# Reading a tryptophan-rich site: substitutions in an antibody against a Holliday junction resolvase

Tryptophan is the signature of this site. Three of them line the target surface, a broad aromatic patch with charged residues close by. The target is a Holliday junction resolvase, an enzyme that cuts four-way DNA junctions. The binder is an antibody Fv, made of a heavy-chain and a light-chain variable domain. Every structure and outcome here was computed from models and interface scores; none was measured in an experiment.

Target sequence: MTGYASNRFRHNCSAKGCYYETLPDWTWMEKVFPRGIMPTDIDGMVELNSHFLFIEQKRAGVGLESGGQGLAMKRLSKLPGVTVVLFRPALTTPGGYQFLWIRDAKGSGWQDATLADFAVWLDLWCTNALSDSQAA

Starting binder, heavy chain then light chain: VH: EVQLVESGGGLVQPGGSLRLSCAASGFDIDDDIMSWVRQAPGKGLEWVASIDTFFRKTDYADSVKGRFTISADTSKNTAYLQMNSLRAEDTAVYYCARGGLATRVLSLWGQGTLVTVSS VL: DIQMTQSPSSLSASVGDRVTITCRASQDISSYLAWYQQKPGKAPKLLIYSASYLKSGVPSRFSGSGSGTDFTLTISSLQPEDFATYYCQQYYSFPWTFGQGTKVEIK

The predicted pose of the binder on its target:
């Protein structure tokens, strides 16, 4: 990722008081963080009962790269109660997707599934998160 | 290469016990659903047990519930089926199978190991 | 428990034939159905998941259809290597259950 400056392409607001007009240019952060590190976006995040699910979309055929966001996602997935799932369209199967859970070093590899299949796993994730006991 | 290898089958008398092993290579079982499926000679397929190693959940067919225990040892990358109080109707080839987290369908199967329960 | 009933139990066919095997669930299983192929002395092999999605590497002559309670496996032009027993399996809910199998034999 080229950093926070790329987020400026997300708003073409012409309305008075548009949220993105009020944000500073964050590109100066490149000079603050060592090794040229920049903030990255999170595509989706769900919290339920102190469990966190991060969902990151990739283009068809694109994998998890070894630096930057990829390394951050791997480290994030090692935290207790944190799950990271990548998904992408399947190249040869209309309406099909591929999913990758990145919480371990070996991983299970990309798995072919539909969104309906993934919904079943999401239900299990919710059930598991809600079953976690907590003080009153 | 990705594979599953079962072991531990053999001849046992009714009421006896056996422990089957399913050694996985080429993937980490800690992120999968591992299952045992059996097939009696000349018969169809019967699901026996599954362990979801991601959520640490087990499920059993009614015919084996209370007698069989599925488990996994992630340090050895191996799933197990402990079979107790064996009966003649437990005679079958036992297959270990991998079901991924997404679909849970049995996409990878081992070669099977024969269990014969006979007096 | 969800019972899976296959039809026919066996069939004879020639190379090049179109073969259709049906599977009926005792209750609505949405699209959570898989098809497996098994040859004598071998482990089953996954062909189709989610009722209609072909597993990578499976020939395009295989196709699946259906949802709810009625499902079909079709082989558009039977090949010599397709003589086998075929099983459907629901994975909608535990206990997972298989159909009784359909043996496809050479005529």
């Amino acid at each position: 990722m080229t950093g926070y400056a790329s987020n400026r392409f997300r708003h073409n607001c012409s309305a008075k008081g548009c949220y993105y007009e009020t944000l500073p240019d964050w590109t100066w952060m490149e000079k603050v963080f060592p090794r040229g590190i920049m903030p990255t976006d999170i595509d989706g995040m769900v919290e339920l009962n102190s469990h966190f699910l991060f969902i990151e979309q990739k283009r068809a055929g694109v994998g998890l790269e070894s630096g930057g966001q990829g390394l951050a996602m791997k480290r994030l997935s090692k935290l207790p109660g944190v799950t990271v799932v990548l998904f992408r369209p399947a190249l040869t199967t209309p309406g099909g997707y591929q999913f990758l859970w990145i919480r371990d070093a070996k991983g299970s590899g990309w798995q072919d599934a539909t969104l309906a299949d993934f919904a079943v796993w999401l239900d299990l994730w919710c059930t598991n998160a809600l079953s976690d006991s907590q003080a009153a | 290469e990705v594979q599953l290898v079962e072991s531990g089958g053999g001849l046992v008398q009714p009421g006896g016990s056996l422990r089957l092993s399913c050694a996985a290579s080429g993937f980490d079982i800690d992120d999968d659903i591992m299952s045992w499926v059996r097939q009696a000679p000349g018969k169809g397929l019967e699901w026996v047990a599954s362990i979801d190693t991601f959520f640490r959940k087990t499920d059993y067919a009614d015919s084996v519930k209370g007698r069989f225990t599925i488990s996994a040892d992630t340090s050895k990358n191996t799933a197990y089926l402990q079979m107790n109080s064996l009966r003649a109707e437990d005679t079958a080839v036992y297959y270990c199978a991998r079901g991924g987290l997404a679909t849970r369908v049995l996409s990878l199967w081992g070669q099977g190991t024969l269990v014969t329960v006979s007096s | 428990d969800i019972q899976m009933t296959q039809s026919p139990s066996s069939l004879s066919a020639s190379v090049g034939d179109r073969v259709t095997i049906t599977c009926r669930a005792s209750q609505d299983i949405s699209s959570y159905l898989a098809w497996y192929q098994q040859k004598p002395g071998k482990a089953p092999k996954l062909l189709i998941y989610s009722a209609s999605y072909l597993k990578s590497g499976v020939p395009s002559r295989f196709s699946g259809s259906g949802s709810g309670t009625d499902f079909t496996l079709t082989i558009s032009s039977l090949q010599p290597e397709d003589f086998a027993t075929y099983y459907c399996q629901q994975y909608y809910s535990f206990p997972w259950t298989f159909g009784q199998g359909t043996k496809v034999e050479i005529k």

Numbering runs sequentially along each chain, so it may differ from standard antibody schemes. In the starting model, heavy-chain F54 and F55 cover target W101, W121 and W125, while heavy-chain D30 and D31 pair with target R103. Each trial changes the working design, meaning the best one so far. Try to guess each answer before reading it.

## Heavy chain: A to Y at position 102

Does A to Y at heavy-chain position 102 weaken binding?

Prediction: Yes, it does. The starting design stays in place. A102, in CDR-H3, sits against target W101 and Q111, and its backbone hydrogen-bonds to Q111. The model does not place Y102 reliably, so its new contacts are unknown. A likely reason is size: tyrosine is far bulkier than alanine and may not fit here.

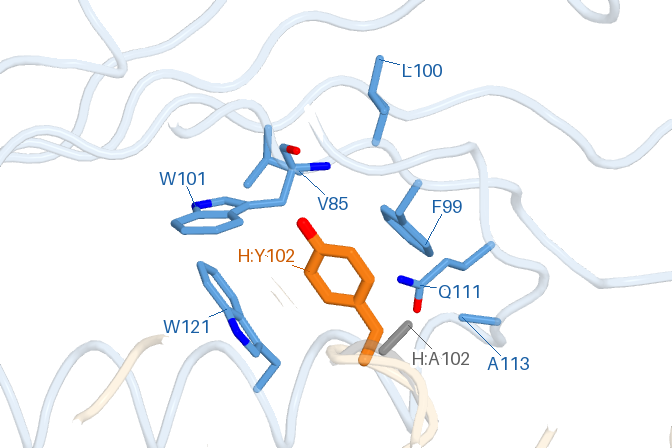
Heavy-chain A to Y at position 102, near target W101, Q111 and W121, with the old side chain gray, the new one orange and the target's residues blue. In every panel, a dashed line is a polar contact in that particular model; the discussion ignores those that don't recur across predictions.

## Heavy chain: D to E at 28, D to P at 32, G to A at 100

Is this trio of substitutions harmful or helpful?

Prediction: Harmful, apparently, and the working design is unchanged. D28 lies against target K106, while D32 and G100 only graze the target near Q111. The variant's pose is too uncertain to read. Proline's rigidity may disturb the CDR-H1 loop, but the three changes cannot be separated.

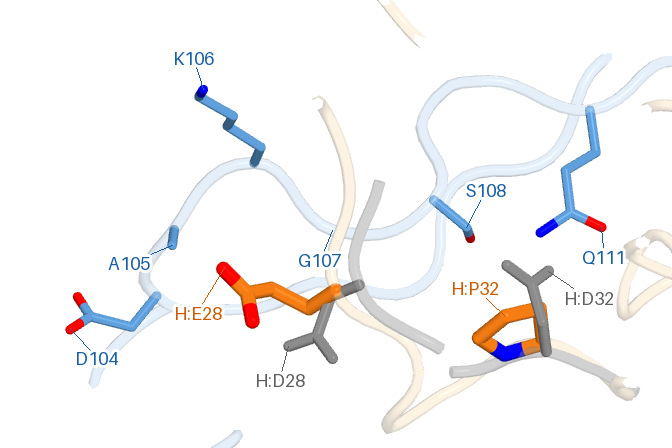
Heavy-chain D to E at position 28 and D to P at position 32, near target K106, S108 and Q111.

## Heavy chain: D to T at 28, F to L at 54; light chain: Y to E at 49

Claim: the variant with these three substitutions and the working design bind the target about equally. True or false?

Prediction: False; the variant binds much worse, and it is set aside. Heavy-chain F54 lies against target W101, R103 and W121, D28 against K106, and light-chain Y49 against D112. No trustworthy placement exists for the replacements. One plausible cost is charge, since E49 would bring a negative group towards the negative D112. Losing the F54 ring may also matter.

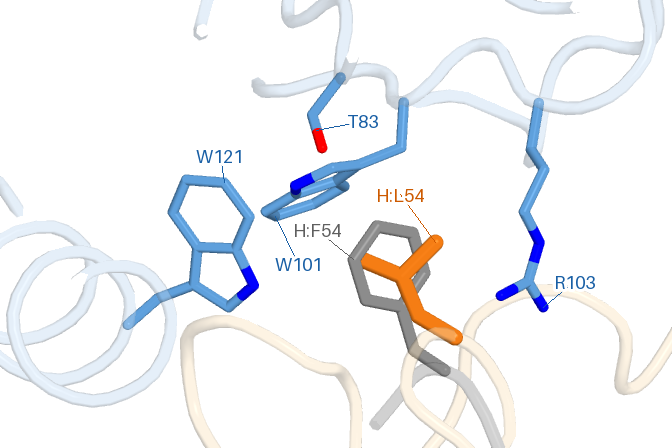
Heavy-chain F to L at position 54, near target T83, W101, R103 and W121.

## Heavy chain: F to Y at 55; light chain: Y to F at 91

Would you please tell me where this double variant stands relative to the working design in terms of binding the target?

Prediction: Behind it, so the working design remains the start. Heavy-chain F55 is surrounded by target W121, L124, W125 and N128; light-chain Y91 makes only slight contact with D117. The new side chains are not modelled with confidence. Tyrosine's added hydroxyl may sit poorly in the mostly apolar setting at position 55, though either change could be responsible.

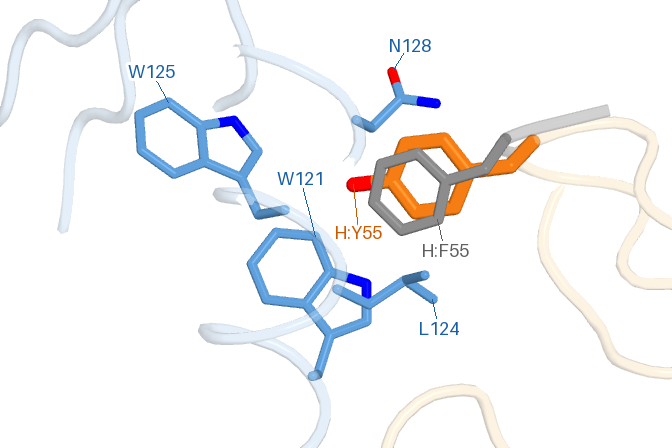
Heavy-chain F to Y at position 55, near target W121, L124, W125 and N128.

## Heavy chain: D to Y at 32; light chain: S to G at 30

When you have a moment, I would like to know how this double variant compares with the working design in its affinity for the target.

Prediction: It outperforms the reference by a wide margin and becomes the working design. Heavy-chain D32 had only marginal contact with target S108 and Q111; Y32 rests squarely against Q111. Light-chain position 30 has no steady contact before or after. Nearby, D28 and D31 now form salt bridges with K106, while the D30 and D31 bridges to R103 disappear, as does A102's backbone hydrogen bond to Q111. Tyrosine's larger surface is a likely contributor, but the pair was not tested apart.

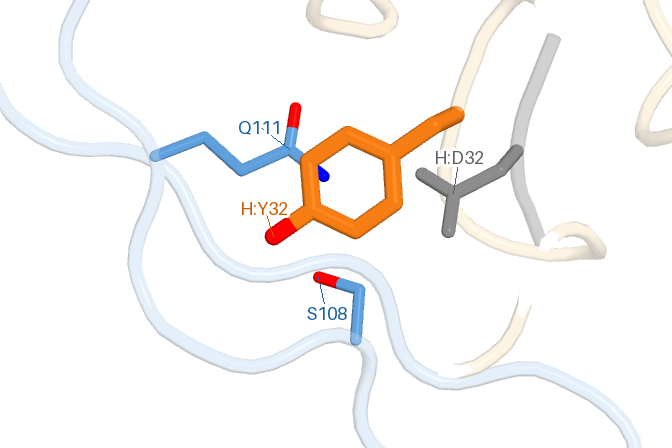
Heavy-chain D to Y at position 32, near target S108 and Q111.

## Heavy chain: D to E at 31, F to W at 55, G to S at 100

Suppose these three substitutions were introduced into the binder. What would happen to its binding?

Prediction: It would probably weaken severely, so none is kept. In the working design, D31 bridges to target K106, touches S108 and hydrogen-bonds to Q111 through its backbone. F55 fills the W121, L124, W125 and N128 surface, and G100 is marginal. The variant's own contacts cannot be read with confidence. Tryptophan's extra bulk may be too much at 55, but blame cannot be assigned.

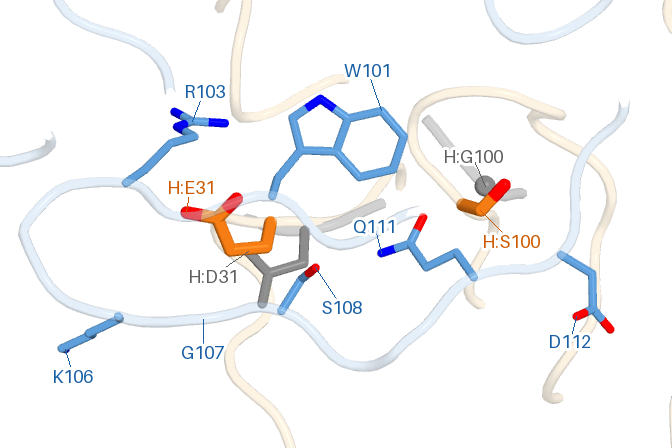
Heavy-chain D to E at position 31 and G to S at position 100, near target K106, S108 and Q111.

## Heavy chain: Y to V at 32; light chain: Y to L at 32

Does this pair, one substitution at position 32 of each chain, weaken binding?

Prediction: Yes, it does, and the working design stands. Heavy-chain V32 keeps only faint contact with target S108 and Q111. Light-chain Y32 had hydrogen-bonded to the backbone of A116 and lain against D117 and V120; L32 retains only D117. Light-chain Y53 also loses G96. Losing two aromatic rings, and contact with them, plausibly explains the drop.

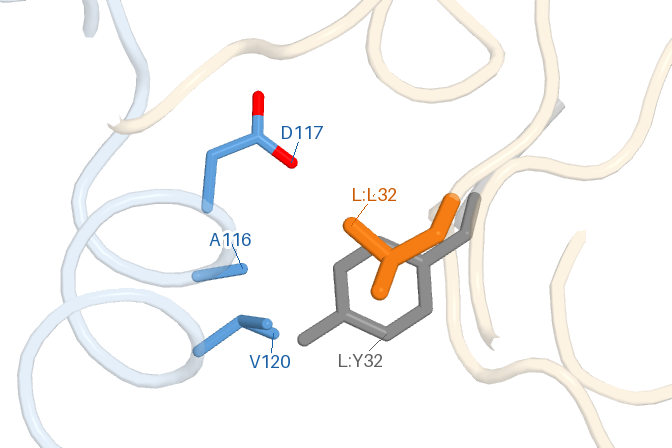
Light-chain Y to L at position 32, near target A116, D117 and V120.

## Heavy chain: T to P at 53, V to A at 105; light chain: Y to F at 32

Are these three substitutions harmful or helpful?

Prediction: Helpful, apparently, and all three are carried forward. Light-chain F32 gives up the hydrogen bond to target A116's backbone but lies against A116, D117 and V120. Heavy-chain position 53 stays marginal to R103, position 105 touches nothing steadily, and A102 loses D117. F32 may suit the apolar A116 and V120, yet the contacts do not settle which change helps.

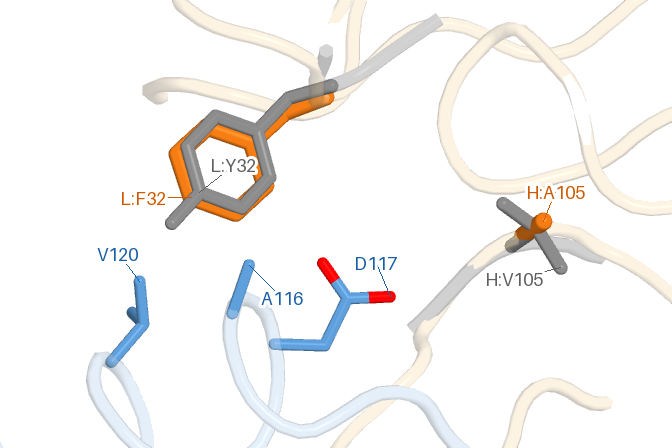
Light-chain Y to F at position 32 and heavy-chain V to A at position 105, near target A116, D117 and V120.

## Heavy chain: T to L at position 103

Claim: the variant with T to L at heavy-chain position 103 and the working design bind the target about equally. True or false?

Prediction: False; the variant binds better, and it becomes the working design. T103 touched target A113 and D117 and hydrogen-bonded to D117 and the backbone of T114. L103 drops both hydrogen bonds but reaches D112 as well as A113 and D117. Light-chain S50 and Y91 also lose hydrogen bonds to D117. Leucine's greater apolar bulk may outweigh these losses.

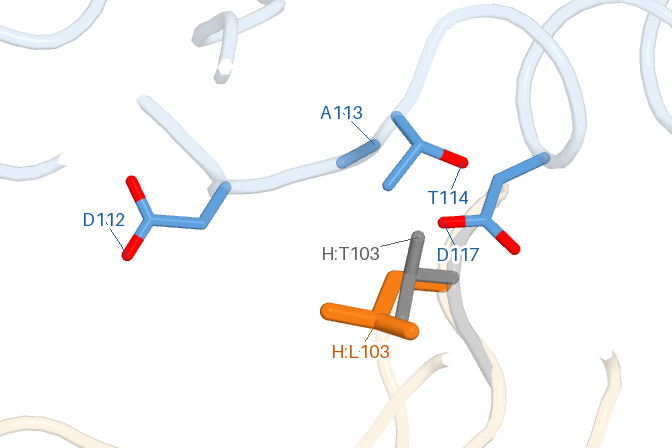
Heavy-chain T to L at position 103, near target D112, A113, T114 and D117.

## Heavy chain: Y to V at 32, F to L at 55

Would you please tell me where this double variant stands relative to the working design in terms of binding the target?

Prediction: Far behind it, so both changes are dropped. V32 loses steady contact with target Q111. L55 still meets L124 and N128 but leaves W121 and W125. D28 gains contact with K106, evidently too little to compensate. The likely cost is the loss of two aromatic side chains, in shares that remain unknown.

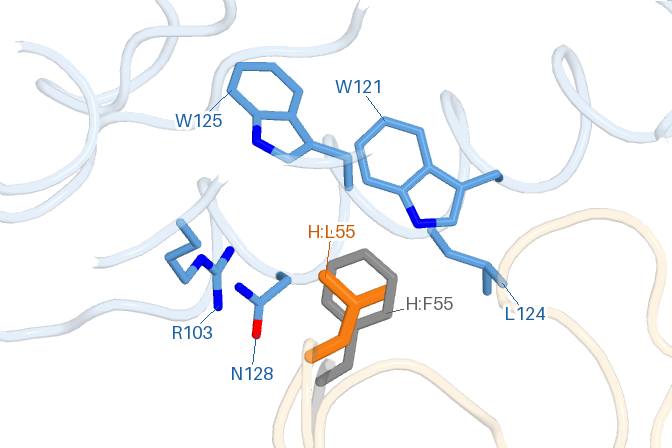
Heavy-chain F to L at position 55, near target W121, L124, W125 and N128.

## Heavy chain: F to Y at 55; light chain: F to V at 32

When you have a moment, I would like to know how this double variant compares with the working design in its affinity for the target.

Prediction: It falls far short of the reference, which is retained. Heavy-chain Y55 keeps L124, W125 and N128 of the target but loses W121. Light-chain V32 shrinks to a faint touch on V120, leaving A116 and D117. New hydrogen bonds from light-chain S50 to D117 and Y53 to G95's backbone do not rescue it. Valine's smaller size may explain part of the loss.

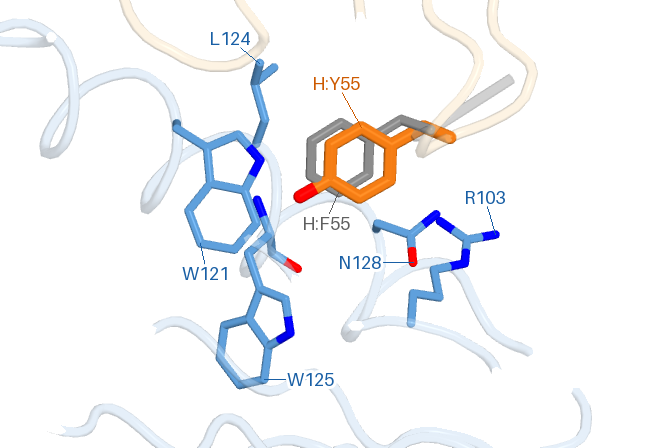
Heavy-chain F to Y at position 55, near target W121, L124, W125 and N128.

## Heavy chain: D to H at 31, F to K at 54, F to M at 55

Suppose these three substitutions were introduced into the binder. What would happen to its binding?

Prediction: It would probably weaken greatly, and the working design is unchanged. H31 loses the salt bridge to target K106. K54 gains one with D104 but gives up T83, W101 and W121. M55 keeps only slight contact with W121. Trading aromatic cover for charge looks like a poor exchange, though the three effects are entangled.

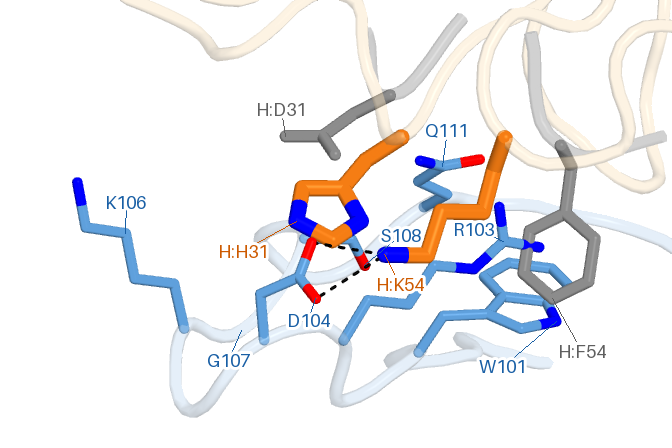
Heavy-chain D to H at position 31 and F to K at position 54, near target W101, R103, D104 and K106.

## Heavy chain: Y to S at 32; light chain: Y to F at 91

Does this pair of substitutions weaken binding?

Prediction: Yes, it does, and neither is kept. Heavy-chain S32 has no steady contact with the target, whereas Y32 lay against Q111. Light-chain position 91 touches D117 only lightly either way. Heavy-chain D28 and D30 gain contacts with K106, but these do not make up the difference. Serine is probably too small to replace tyrosine's surface.

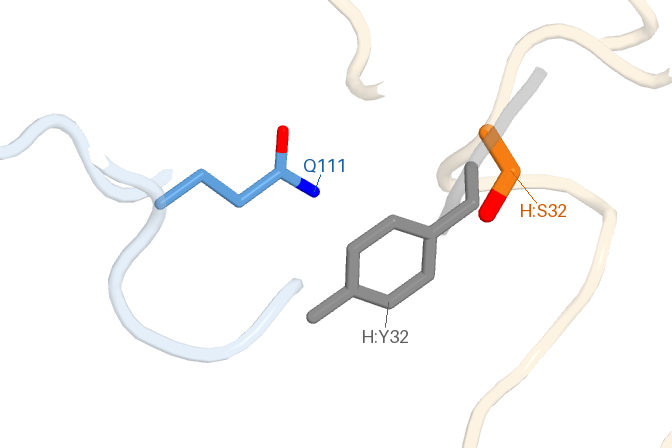
Heavy-chain Y to S at position 32, near target Q111.

## Light chain: S to R at position 50

Is S to R at light-chain position 50 harmful or helpful?

Prediction: Harmful, apparently, so S50 stays. This is a surprise on contacts alone: S50 makes only light contact with target T114 and D117, while R50 hydrogen-bonds to T114 and forms a salt bridge with D117. The contacts do not explain the result. One possibility is that holding a long, charged side chain in place costs more than it returns.

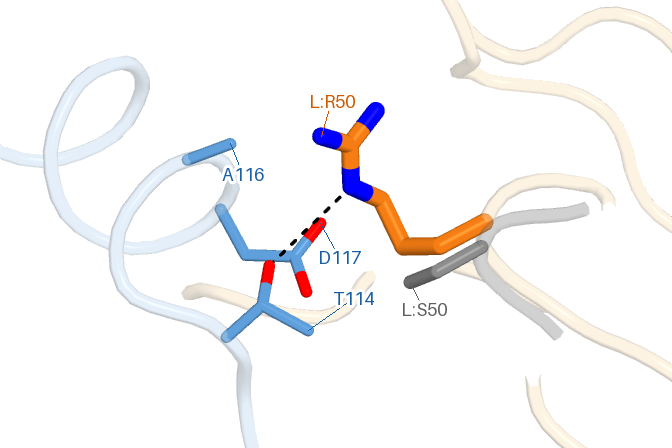
Light-chain S to R at position 50, near target T114, A116 and D117.

## Heavy chain: L to R at 103; light chain: F to H at 32, Y to I at 49

Claim: the variant with these three substitutions and the working design bind the target about equally. True or false?

Prediction: False; the variant binds worse, and the working design holds. Heavy-chain R103 gains a salt bridge with target D117 but loses D112. Light-chain H32 hydrogen-bonds to A116's backbone and still meets V120, yet no longer lies against D117. I49 loses a slight contact with T93. More polar side chains at 103 and 32 may fit less well, but no single change can be blamed.

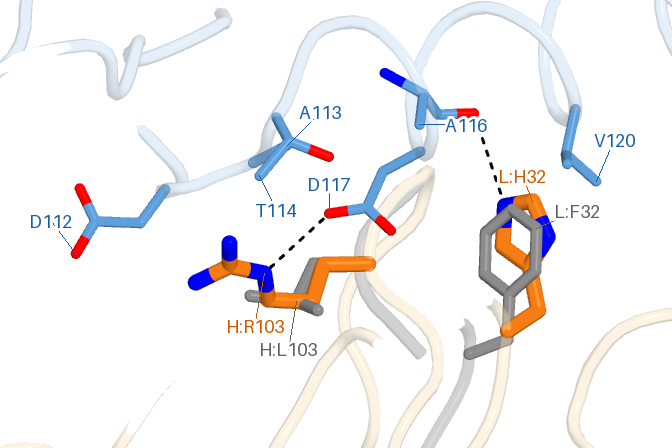
Heavy-chain L to R at position 103 and light-chain F to H at position 32, near target D112, A113, A116 and D117.

## Heavy chain: F to G at 55, L to P at 101

Would you please tell me where this double variant stands relative to the working design in terms of binding the target?

Prediction: Far behind it, and neither change is adopted. G55 loses all steady contact with the target's W121, L124, W125 and N128. P101 still touches W101 and Q111 but loses its backbone hydrogen bond to Q111. F54 shifts onto L124 and N128, a partial substitute at best. Removing the whole F55 side chain is a likely major cost, though P101 may add to it.

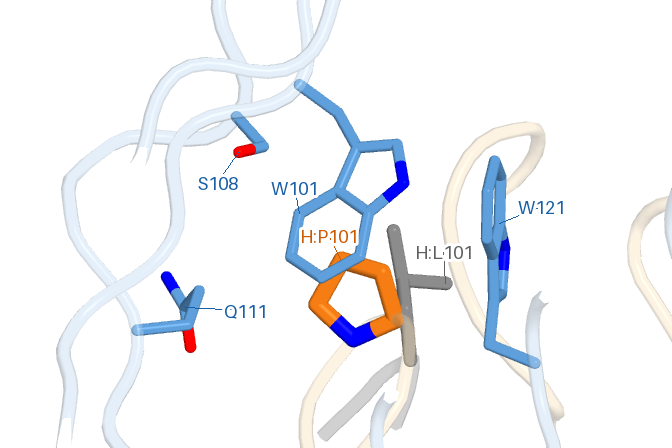
Heavy-chain L to P at position 101, near target W101, S108, Q111 and W121.

## The final design

The best design overall is the one reached with T to L at heavy-chain position 103. It is predicted to bind far better than the starting design, and also carries Y32, P53 and A105 in the heavy chain and G30 and F32 in the light chain.

Final binder, heavy chain then light chain: VH: EVQLVESGGGLVQPGGSLRLSCAASGFDIDDYIMSWVRQAPGKGLEWVASIDPFFRKTDYADSVKGRFTISADTSKNTAYLQMNSLRAEDTAVYYCARGGLALRALSLWGQGTLVTVSS VL: DIQMTQSPSSLSASVGDRVTITCRASQDIGSFLAWYQQKPGKAPKLLIYSASYLKSGVPSRFSGSGSGTDFTLTISSLQPEDFATYYCQQYYSFPWTFGQGTKVEIK

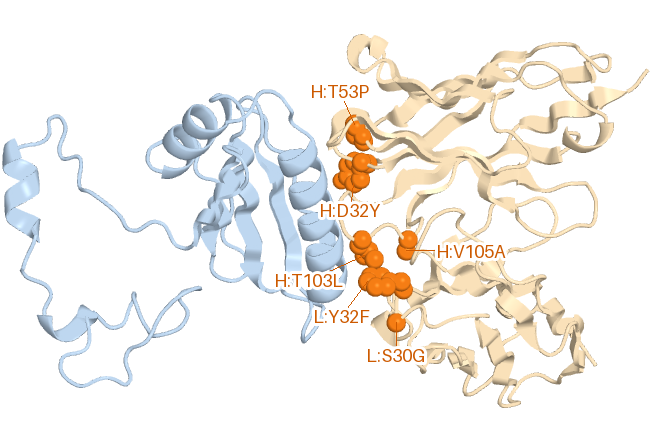
The whole final complex, with the target pale blue, the binder pale orange and the side chains that differ from the start shown as orange spheres.

## What this target wants from a binder

The predictions favor aromatic cover over the tryptophans. Heavy-chain F54 spans target W101 and W121, and F55 spans W121 and W125. Every replacement tried at either position lost, including tyrosine and tryptophan at 55, though always alongside other changes. Phenylalanine is the safest choice at both.

In CDR-H1, the predictions favor tyrosine at 32 against target Q111; proline, valine and serine there all appeared in losing variants. Aspartates at 28 and 31 suit the positive K106, and no replacement for either was in a winning variant.

In CDR-H3, keep position 102 small: tyrosine lost there on its own. Leucine at 103 is the clearest gain, because it was tested alone. Leucine at 101 is worth keeping, with less certainty.

In the light chain, phenylalanine at 32 is favored beside A116 and V120, while leucine, valine and histidine appeared in losing variants. Keep serine at 50, where arginine lost alone despite a new salt bridge. The broader caution is to avoid trading a well-placed apolar or aromatic side chain for a charge, and not to judge a substitution by its count of polar contacts.